Scientist: This nanobody covers a patch of helices and loops on a putative microplusin from Ixodes, where leucines and cysteines lie between acidic and basic side chains.

Target: MKALLFTMTALLLCYSSVSLDYCELEYPDLHKWAVCVGLHSSVNLRTRILEVGKTLSCRNFLCTFGKFCLEGSPDMVLPVHFTAERIAELVTLWKECNLGN

Starting nanobody: QVQLQESGGGLVQPGGSLRLSCAASGSTFILYDVGWYRQAPGKQREQVATIRASGRTKYADSVKGRFTISRDNAKNTVYLQMNSLKPEDTAVYYCNALVISDSDSGTDSWGQGTQVTVSS

In silico complex, binder last:
Amino acid sequence: MKALLFTMTALLLCYSSVSLDYCELEYPDLHKWAVCVGLHSSVNLRTRILEVGKTLSCRNFLCTFGKFCLEGSPDMVLPVHFTAERIAELVTLWKECNLGN
Amino acid sequence: QVQLQESGGGLVQPGGSLRLSCAASGSTFILYDVGWYRQAPGKQREQVATIRASGRTKYADSVKGRFTISRDNAKNTVYLQMNSLKPEDTAVYYCNALVISDSDSGTDSWGQGTQVTVSS
């Protein structure tokens, strides 16, 4: 419980200090984001994204991330679908995929 | 194949209001970034308002404060509320959307247009 609560608190603080707002990307960069996540995500993360995508009737990550943006902002939507560990990987990929610039 | 459908056009007196709707048929498509455009006879098509998937909006100066673009993502529908209509708003109004499908391509799609006529 303490370790889980600490991890959730630390993730929320990290998320607040780093904008993970792929929904504000122009379409070419949203497409690049989806491709980059597909190429560089761990098997654990990629498998979960595919799982969620199936429930959204999506056959690709572009569709999945696009529908997340229709559900709401990433800070509200991602915790519904992903564990803190998976969200932390998405934050890392956001920085590594260089889409914010 | 995605088909965009505009509705809500018609004849209205100056100062009146209309609400245009743009919807896509099919449950596997999403309207991502959407815009309303208009074309009066003999004029070039011009952008009126845009709304992003995030909800961020932009407006042409000629309609700011009178028109409001909005979206209902549960219904996969985008609206243009047009208030304080003027004769210069008379045009065919078109919906344009970036449509994302279950394939890996985003596609720009246009509706057929809906006539708005503002006349006393």

Colleague: Nothing here was measured; the structures and all effects on binding are computed. Numbering is sequential along each chain, without an antibody scheme. Initially, the binder's CDR1 loop rests against the target helix around Gly66, CDR2 faces target Glu24 and Glu26, and CDR3 reaches target Tyr27, Arg59 and Leu62. Each mutant is compared with the parent sequence, the best design so far.

Scientist: What happens with binder isoleucine 100 to leucine, aspartate 102 to tryptophan and glycine 106 to serine?

Colleague: Predicted affinity decreases. These CDR3 positions supplied packing against target Leu62 and Cys63, a salt bridge to Arg59 and a backbone hydrogen bond to Tyr27. The mutant cannot be placed reliably, so its contacts are unknown.

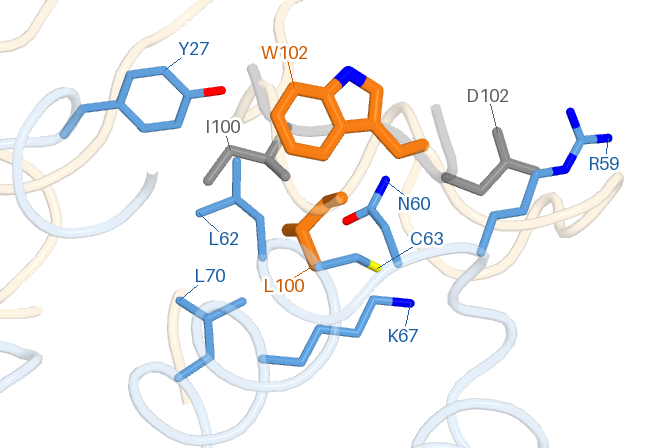
Aspartate 102 to tryptophan and isoleucine 100 to leucine appear with old side chains gray, new ones orange, and target residues, including Arg59 and Leu62, blue. Only one of the repeated predictions is pictured each time, with dashes for its possible hydrogen bonds; the text follows the consensus of the predictions, so the two can differ.

Scientist: And arginine 52 to lysine, serine 105 to glycine and threonine 107 to serine?

Colleague: This ranks higher and becomes the parent sequence. In CDR2, Lys52 keeps the salt bridge to target Glu26 but loses arginine's hydrogen bonds to the target backbone. The other positions contribute little contact, leaving the gain unexplained.

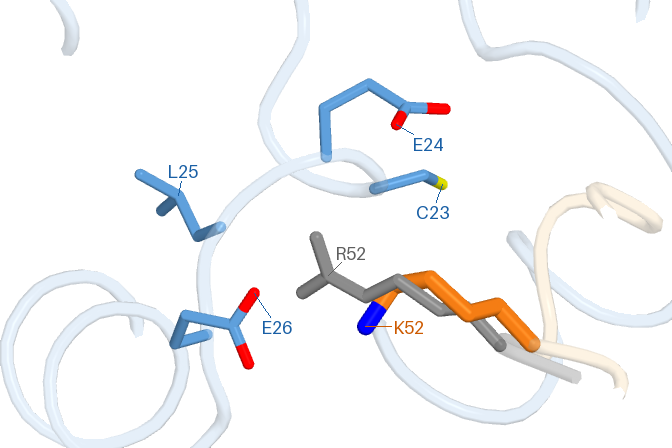
Arginine 52 to lysine is shown beside target Glu24, Leu25 and Glu26.

Scientist: Lysine 52 to asparagine, leucine 98 to proline and aspartate 102 to glutamate?

Colleague: Predicted affinity decreases sharply, with no dependable pose. Neutral asparagine cannot form the salt bridge to target Glu26, and proline may distort CDR3 where leucine met target Tyr27.

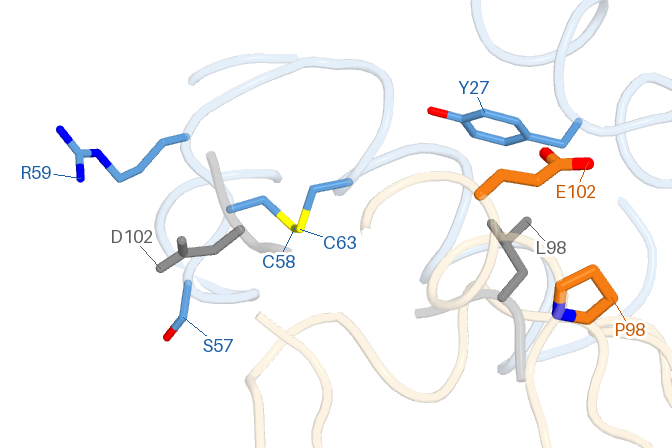
Aspartate 102 to glutamate and leucine 98 to proline are overlaid on the parent pose near target Arg59 and Tyr27.

Scientist: What about serine 27 to glycine, isoleucine 30 to asparagine and aspartate 102 to threonine?

Colleague: It ranks far lower, and its placement is uncertain. Ile30 in CDR1 covered target Gly66, Lys67 and Leu70, a surface that polar asparagine probably suits poorly.

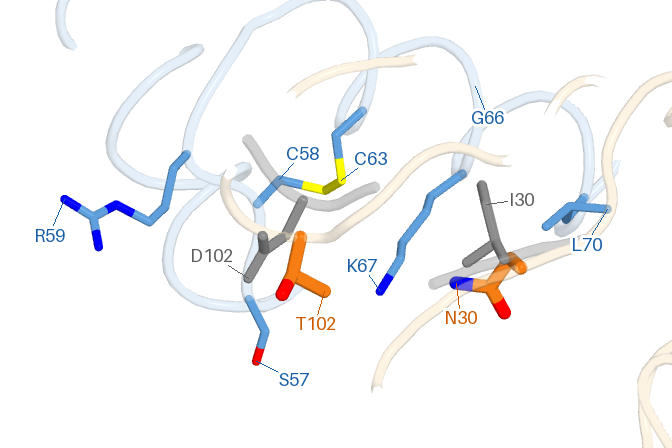
Aspartate 102 to threonine and isoleucine 30 to asparagine appear with target Arg59, Lys67 and Leu70.

Scientist: Serine 54 to threonine, arginine 56 to asparagine and glycine 105 to aspartate?

Colleague: A much weaker binder is expected. Binder Ser54 and Arg56 held target Glu24 through a hydrogen bond and a salt bridge. Without a trustworthy new pose, the cause stays open.

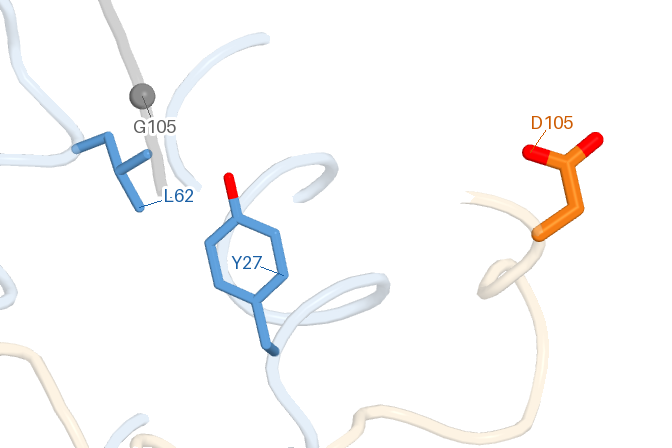
Glycine 105 to aspartate is overlaid on the parent pose near target Tyr27 and Leu62.

Scientist: How about threonine 28 to asparagine, alanine 53 to valine and arginine 56 to serine?

Colleague: Predicted affinity increases, and all three are kept. Unlike threonine, Asn28 hydrogen-bonds to target Lys67 and the Ser57 backbone. The larger Val53 packs against target Cys23 and Cys69, while Ser56 trades the Glu24 salt bridge for a hydrogen bond. Binder Tyr32 also shifts toward target Leu25 and Tyr27, so credit cannot be singled out.

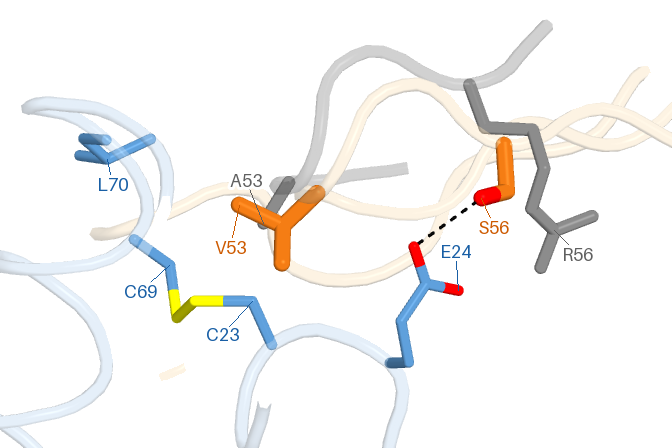
Alanine 53 to valine and arginine 56 to serine appear with target Cys23, Glu24 and Cys69.

Scientist: Asparagine 28 to aspartate, isoleucine 30 to histidine and tyrosine 32 to phenylalanine?

Colleague: This comes out far behind in the prediction, without a credible pose. Histidine puts polarity where isoleucine covered the target helix, and phenylalanine lacks the hydroxyl that likely bonded to target Leu25.

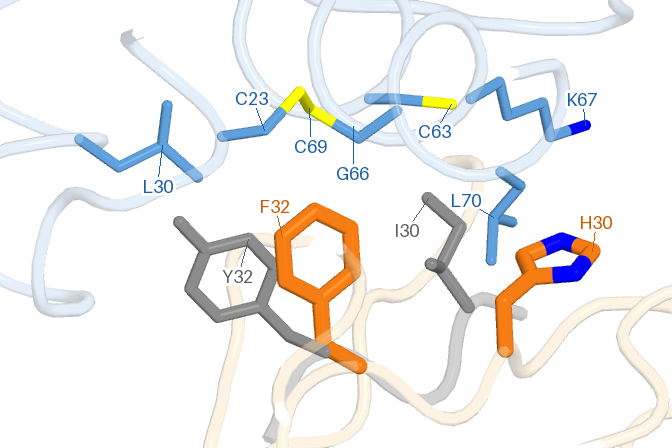
Tyrosine 32 to phenylalanine and isoleucine 30 to histidine appear with target Leu30, Gly66 and Leu70.

Scientist: And isoleucine 100 to glutamine alone?

Colleague: It is computed to be strongly unfavorable. Ile100 lay against target Tyr27 and Leu62, and the polar replacement yields no reliable pose, suggesting this spot needs hydrophobic packing.

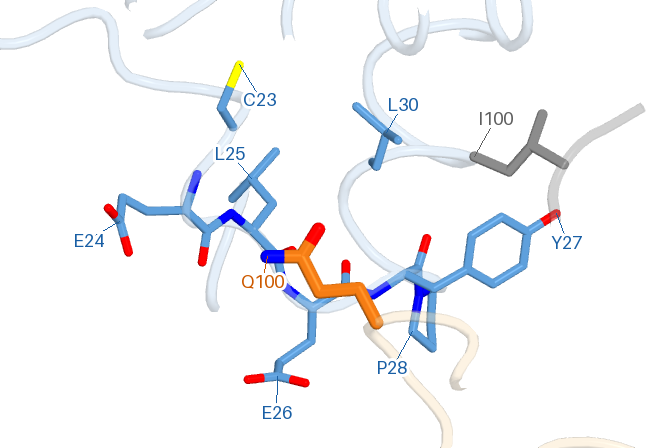
Isoleucine 100 to glutamine is overlaid on the parent pose with target Tyr27 and Leu30.

Scientist: Tyrosine 32 to asparagine, isoleucine 100 to tryptophan and glycine 106 to serine?

Colleague: The mutant ranks far lower and cannot be positioned confidently. All three original residues touched target Tyr27. Asparagine gives up an aromatic ring, and tryptophan may be too bulky.

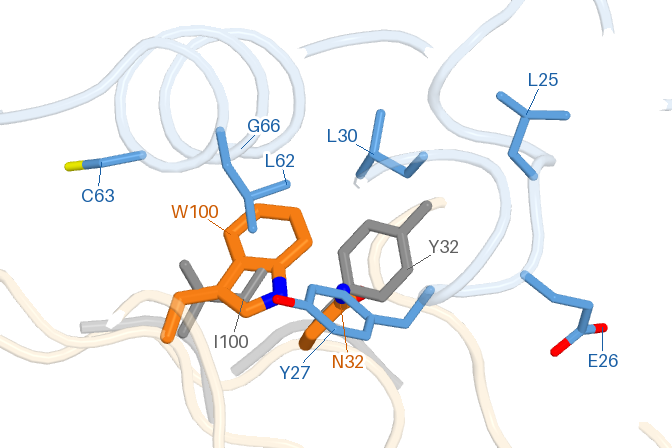
Isoleucine 100 to tryptophan and tyrosine 32 to asparagine appear with target Tyr27, Leu30 and Leu62.

Scientist: What does aspartate 33 to glutamate do?

Colleague: It comes out ahead in the prediction and is retained. This CDR1 acid stays near the like charge of target Glu26, but binder Lys58 gains a salt bridge to that glutamate, and Tyr32 a hydrogen bond to the target's Cys23 backbone. The benefit may be indirect.

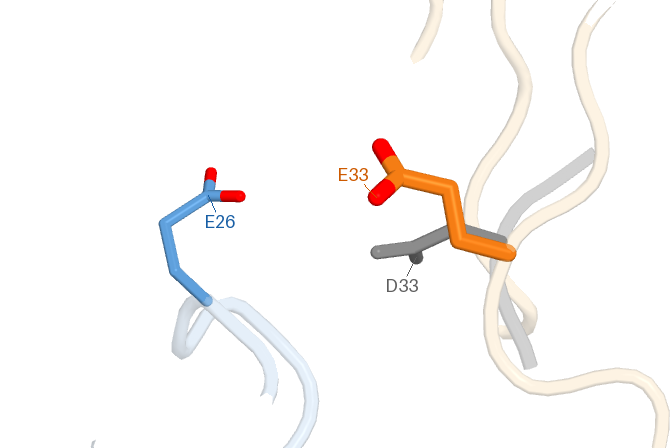
Aspartate 33 to glutamate is shown beside target Glu26.

Scientist: Glutamate 33 to aspartate, serine 56 to phenylalanine and leucine 98 to aspartate?

Colleague: Predicted affinity decreases greatly, leaving the pose unresolved. This reverses the preceding mutation, removes a hydroxyl facing target Glu24, and puts charge where leucine contacted target Tyr27.

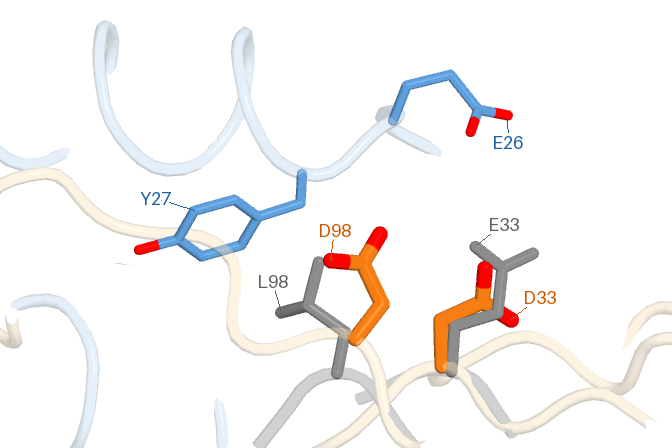
Leucine 98 to aspartate and glutamate 33 to aspartate are overlaid on the parent pose near target Glu26 and Tyr27.

Scientist: Asparagine 28 to aspartate, serine 101 to aspartate and glycine 106 to valine?

Colleague: That ranks far lower. Asp28 exchanges its hydrogen bonds for a salt bridge to target Lys67, and position 101 stays peripheral. Val106 leans on target Tyr27, but glycine's backbone bond and Ile100's packing there disappear, perhaps through crowding.

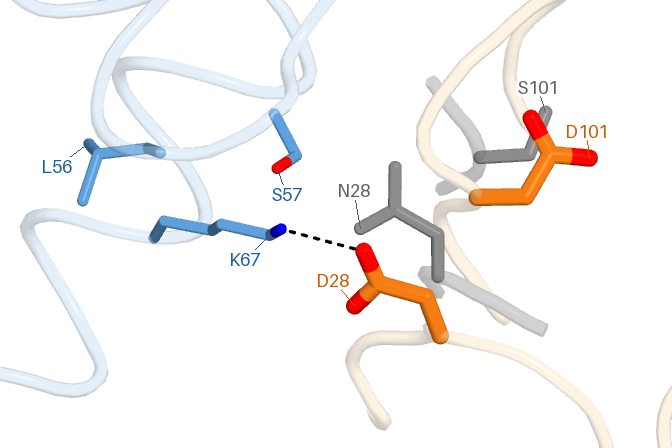
Asparagine 28 to aspartate and serine 101 to aspartate appear with target Ser57 and Lys67.

Scientist: And leucine 31 to proline with aspartate 104 to glutamate?

Colleague: The pair is computed to be favorable and joins the parent sequence. Before and after, position 31 has no lasting contact and 104 only grazes target Asn60, so contacts do not explain it.

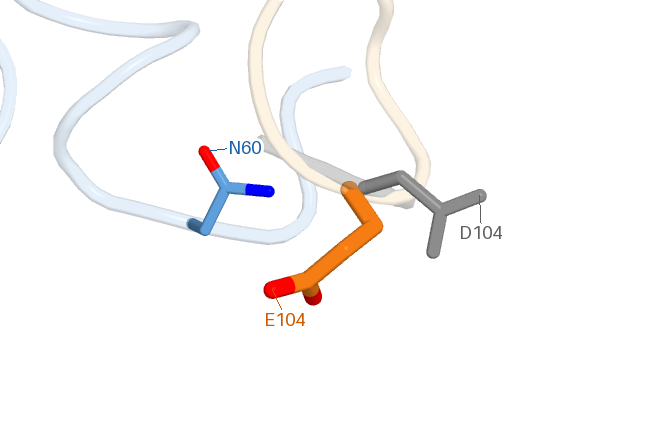
Aspartate 104 to glutamate is shown beside target Asn60.

Scientist: Aspartate 102 to phenylalanine with glycine 105 to alanine?

Colleague: This is expected to be a much weaker binder. Phe102 rests against target Arg59 but forfeits the salt bridge, while Ala105 only skims the surface. Lost charge pairing or reduced loop flexibility could be responsible.

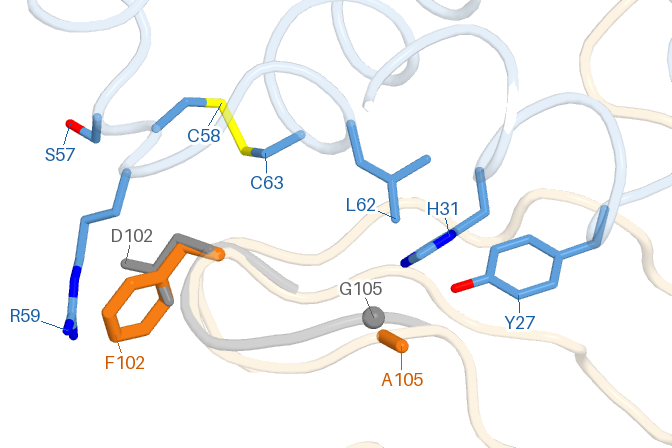
Aspartate 102 to phenylalanine and glycine 105 to alanine appear with target Arg59, Tyr27 and Leu62.

Scientist: Serine 54 to arginine, serine 101 to threonine and serine 103 to isoleucine?

Colleague: A stronger binder is expected, and these carry forward. Arg54 gives up serine's bond to target Glu24 but stretches across Cys23, Cys69 and Gly72, hydrogen-bonding to the Cys69 backbone. Binder Lys52 gains a bond to the target's Glu24 backbone. Thr101 remains marginal and Ile103 loses a backbone bond to target Asn60, so the new bonds lie in CDR2, though no mutation is isolated.

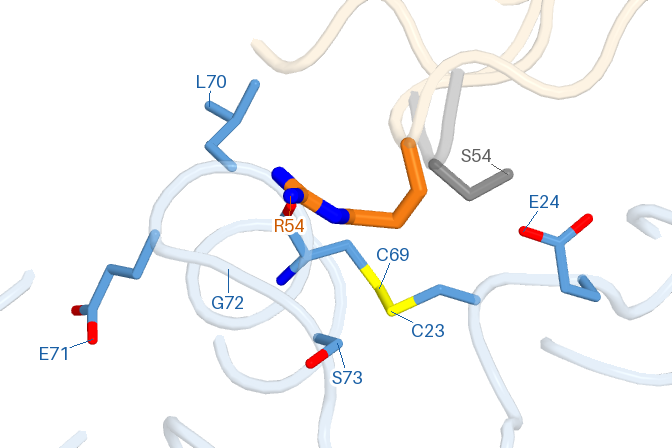
Serine 54 to arginine is shown beside target Cys23, Cys69 and Gly72.

Scientist: What about tyrosine 32 to phenylalanine with glycine 105 to valine?

Colleague: It comes out behind in the prediction. Phe32 preserves the ring packing but loses hydrogen bonds to the backbone of target Tyr22, Cys23 and Leu25. That suggests the hydroxyl matters, although Val105, which just brushes target Tyr27, may contribute.

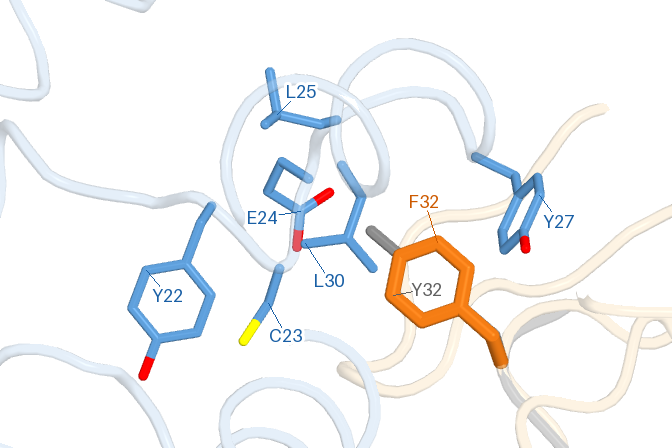
Tyrosine 32 to phenylalanine is shown beside target Tyr22, Cys23 and Leu25.

Scientist: Tyrosine 32 to methionine, isoleucine 103 to leucine and glycine 106 to threonine?

Colleague: Predicted affinity decreases steeply. Met32 makes only glancing contacts where tyrosine packed and hydrogen-bonded, and Leu103 stays peripheral. Thr106 replaces the backbone bond to target Tyr27 with packing, and binder Lys58 loses its salt bridge.

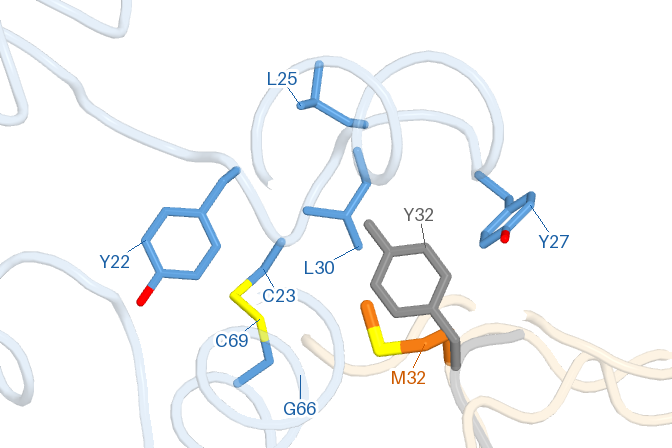
Tyrosine 32 to methionine is shown beside target Cys23, Tyr27 and Leu30.

Scientist: And lysine 52 to tryptophan?

Colleague: It ranks lower. Lysine bonded to target Glu24 and paired with Glu26, whereas tryptophan hardly reaches Glu26, and binder Lys58's salt bridge goes too. This acidic edge apparently prefers a flexible positive side chain.

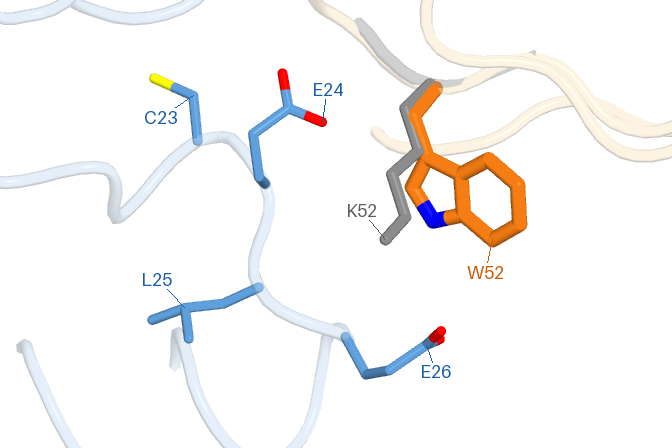
Lysine 52 to tryptophan is shown beside target Glu24 and Glu26.

Scientist: Lysine 52 to arginine, isoleucine 100 to aspartate and glycine 106 to serine?

Colleague: They are computed to be highly unfavorable, with no settled pose. Arginine preserves the charge, but aspartate probably suits target Tyr27 and Leu62 poorly, as glutamine did, and serine may disturb the backbone bond to Tyr27.

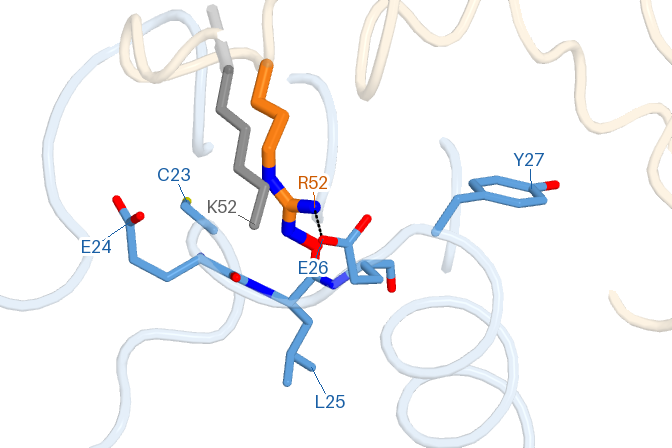
Lysine 52 to arginine is shown with target Glu24 and Glu26.

Scientist: Which design is best overall?

Colleague: The mutant that introduced Arg54, Thr101 and Ile103. It ranks far higher than the start, with a confidently predicted interface.

Its sequence: QVQLQESGGGLVQPGGSLRLSCAASGSNFIPYEVGWYRQAPGKQREQVATIKVRGSTKYADSVKGRFTISRDNAKNTVYLQMNSLKPEDTAVYYCNALVITDIEGGSDSWGQGTQVTVSS

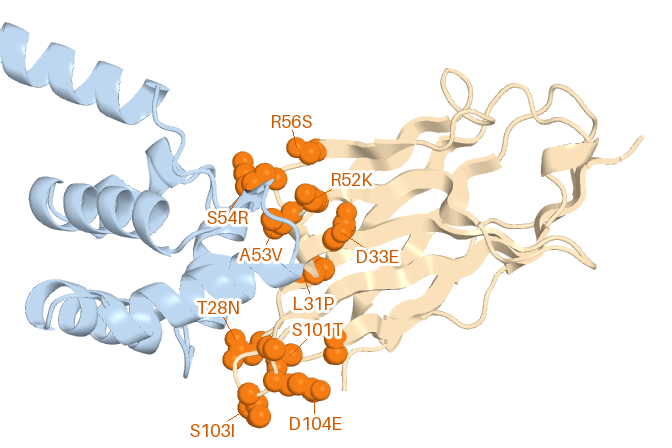
The whole complex shows the target in pale blue and the binder in pale orange, with side chains changed from the start as orange spheres.

Scientist: So what does this target want from a binder?

Colleague: The predictions favor aliphatic side chains at binder positions 30 and 53, against the target helix bearing Leu70, and at 98 and 100, around target Tyr27 and Leu62. They favor tyrosine at 32, offering both ring and hydroxyl, and glycine at 106, whose backbone bonds to target Tyr27.

Around that core, they favor binder Lys52, Ser56 and Lys58 facing the target's glutamates, Glu33 over aspartate, Asn28 and Arg54 bonding to target backbone, and Asp102 beside target Arg59 and Asn60. They argue against polar residues at 100 and tryptophan at 52. Replacing binder Tyr32, Asp102 or Gly106 also looks best avoided, though that evidence comes only from combined mutations.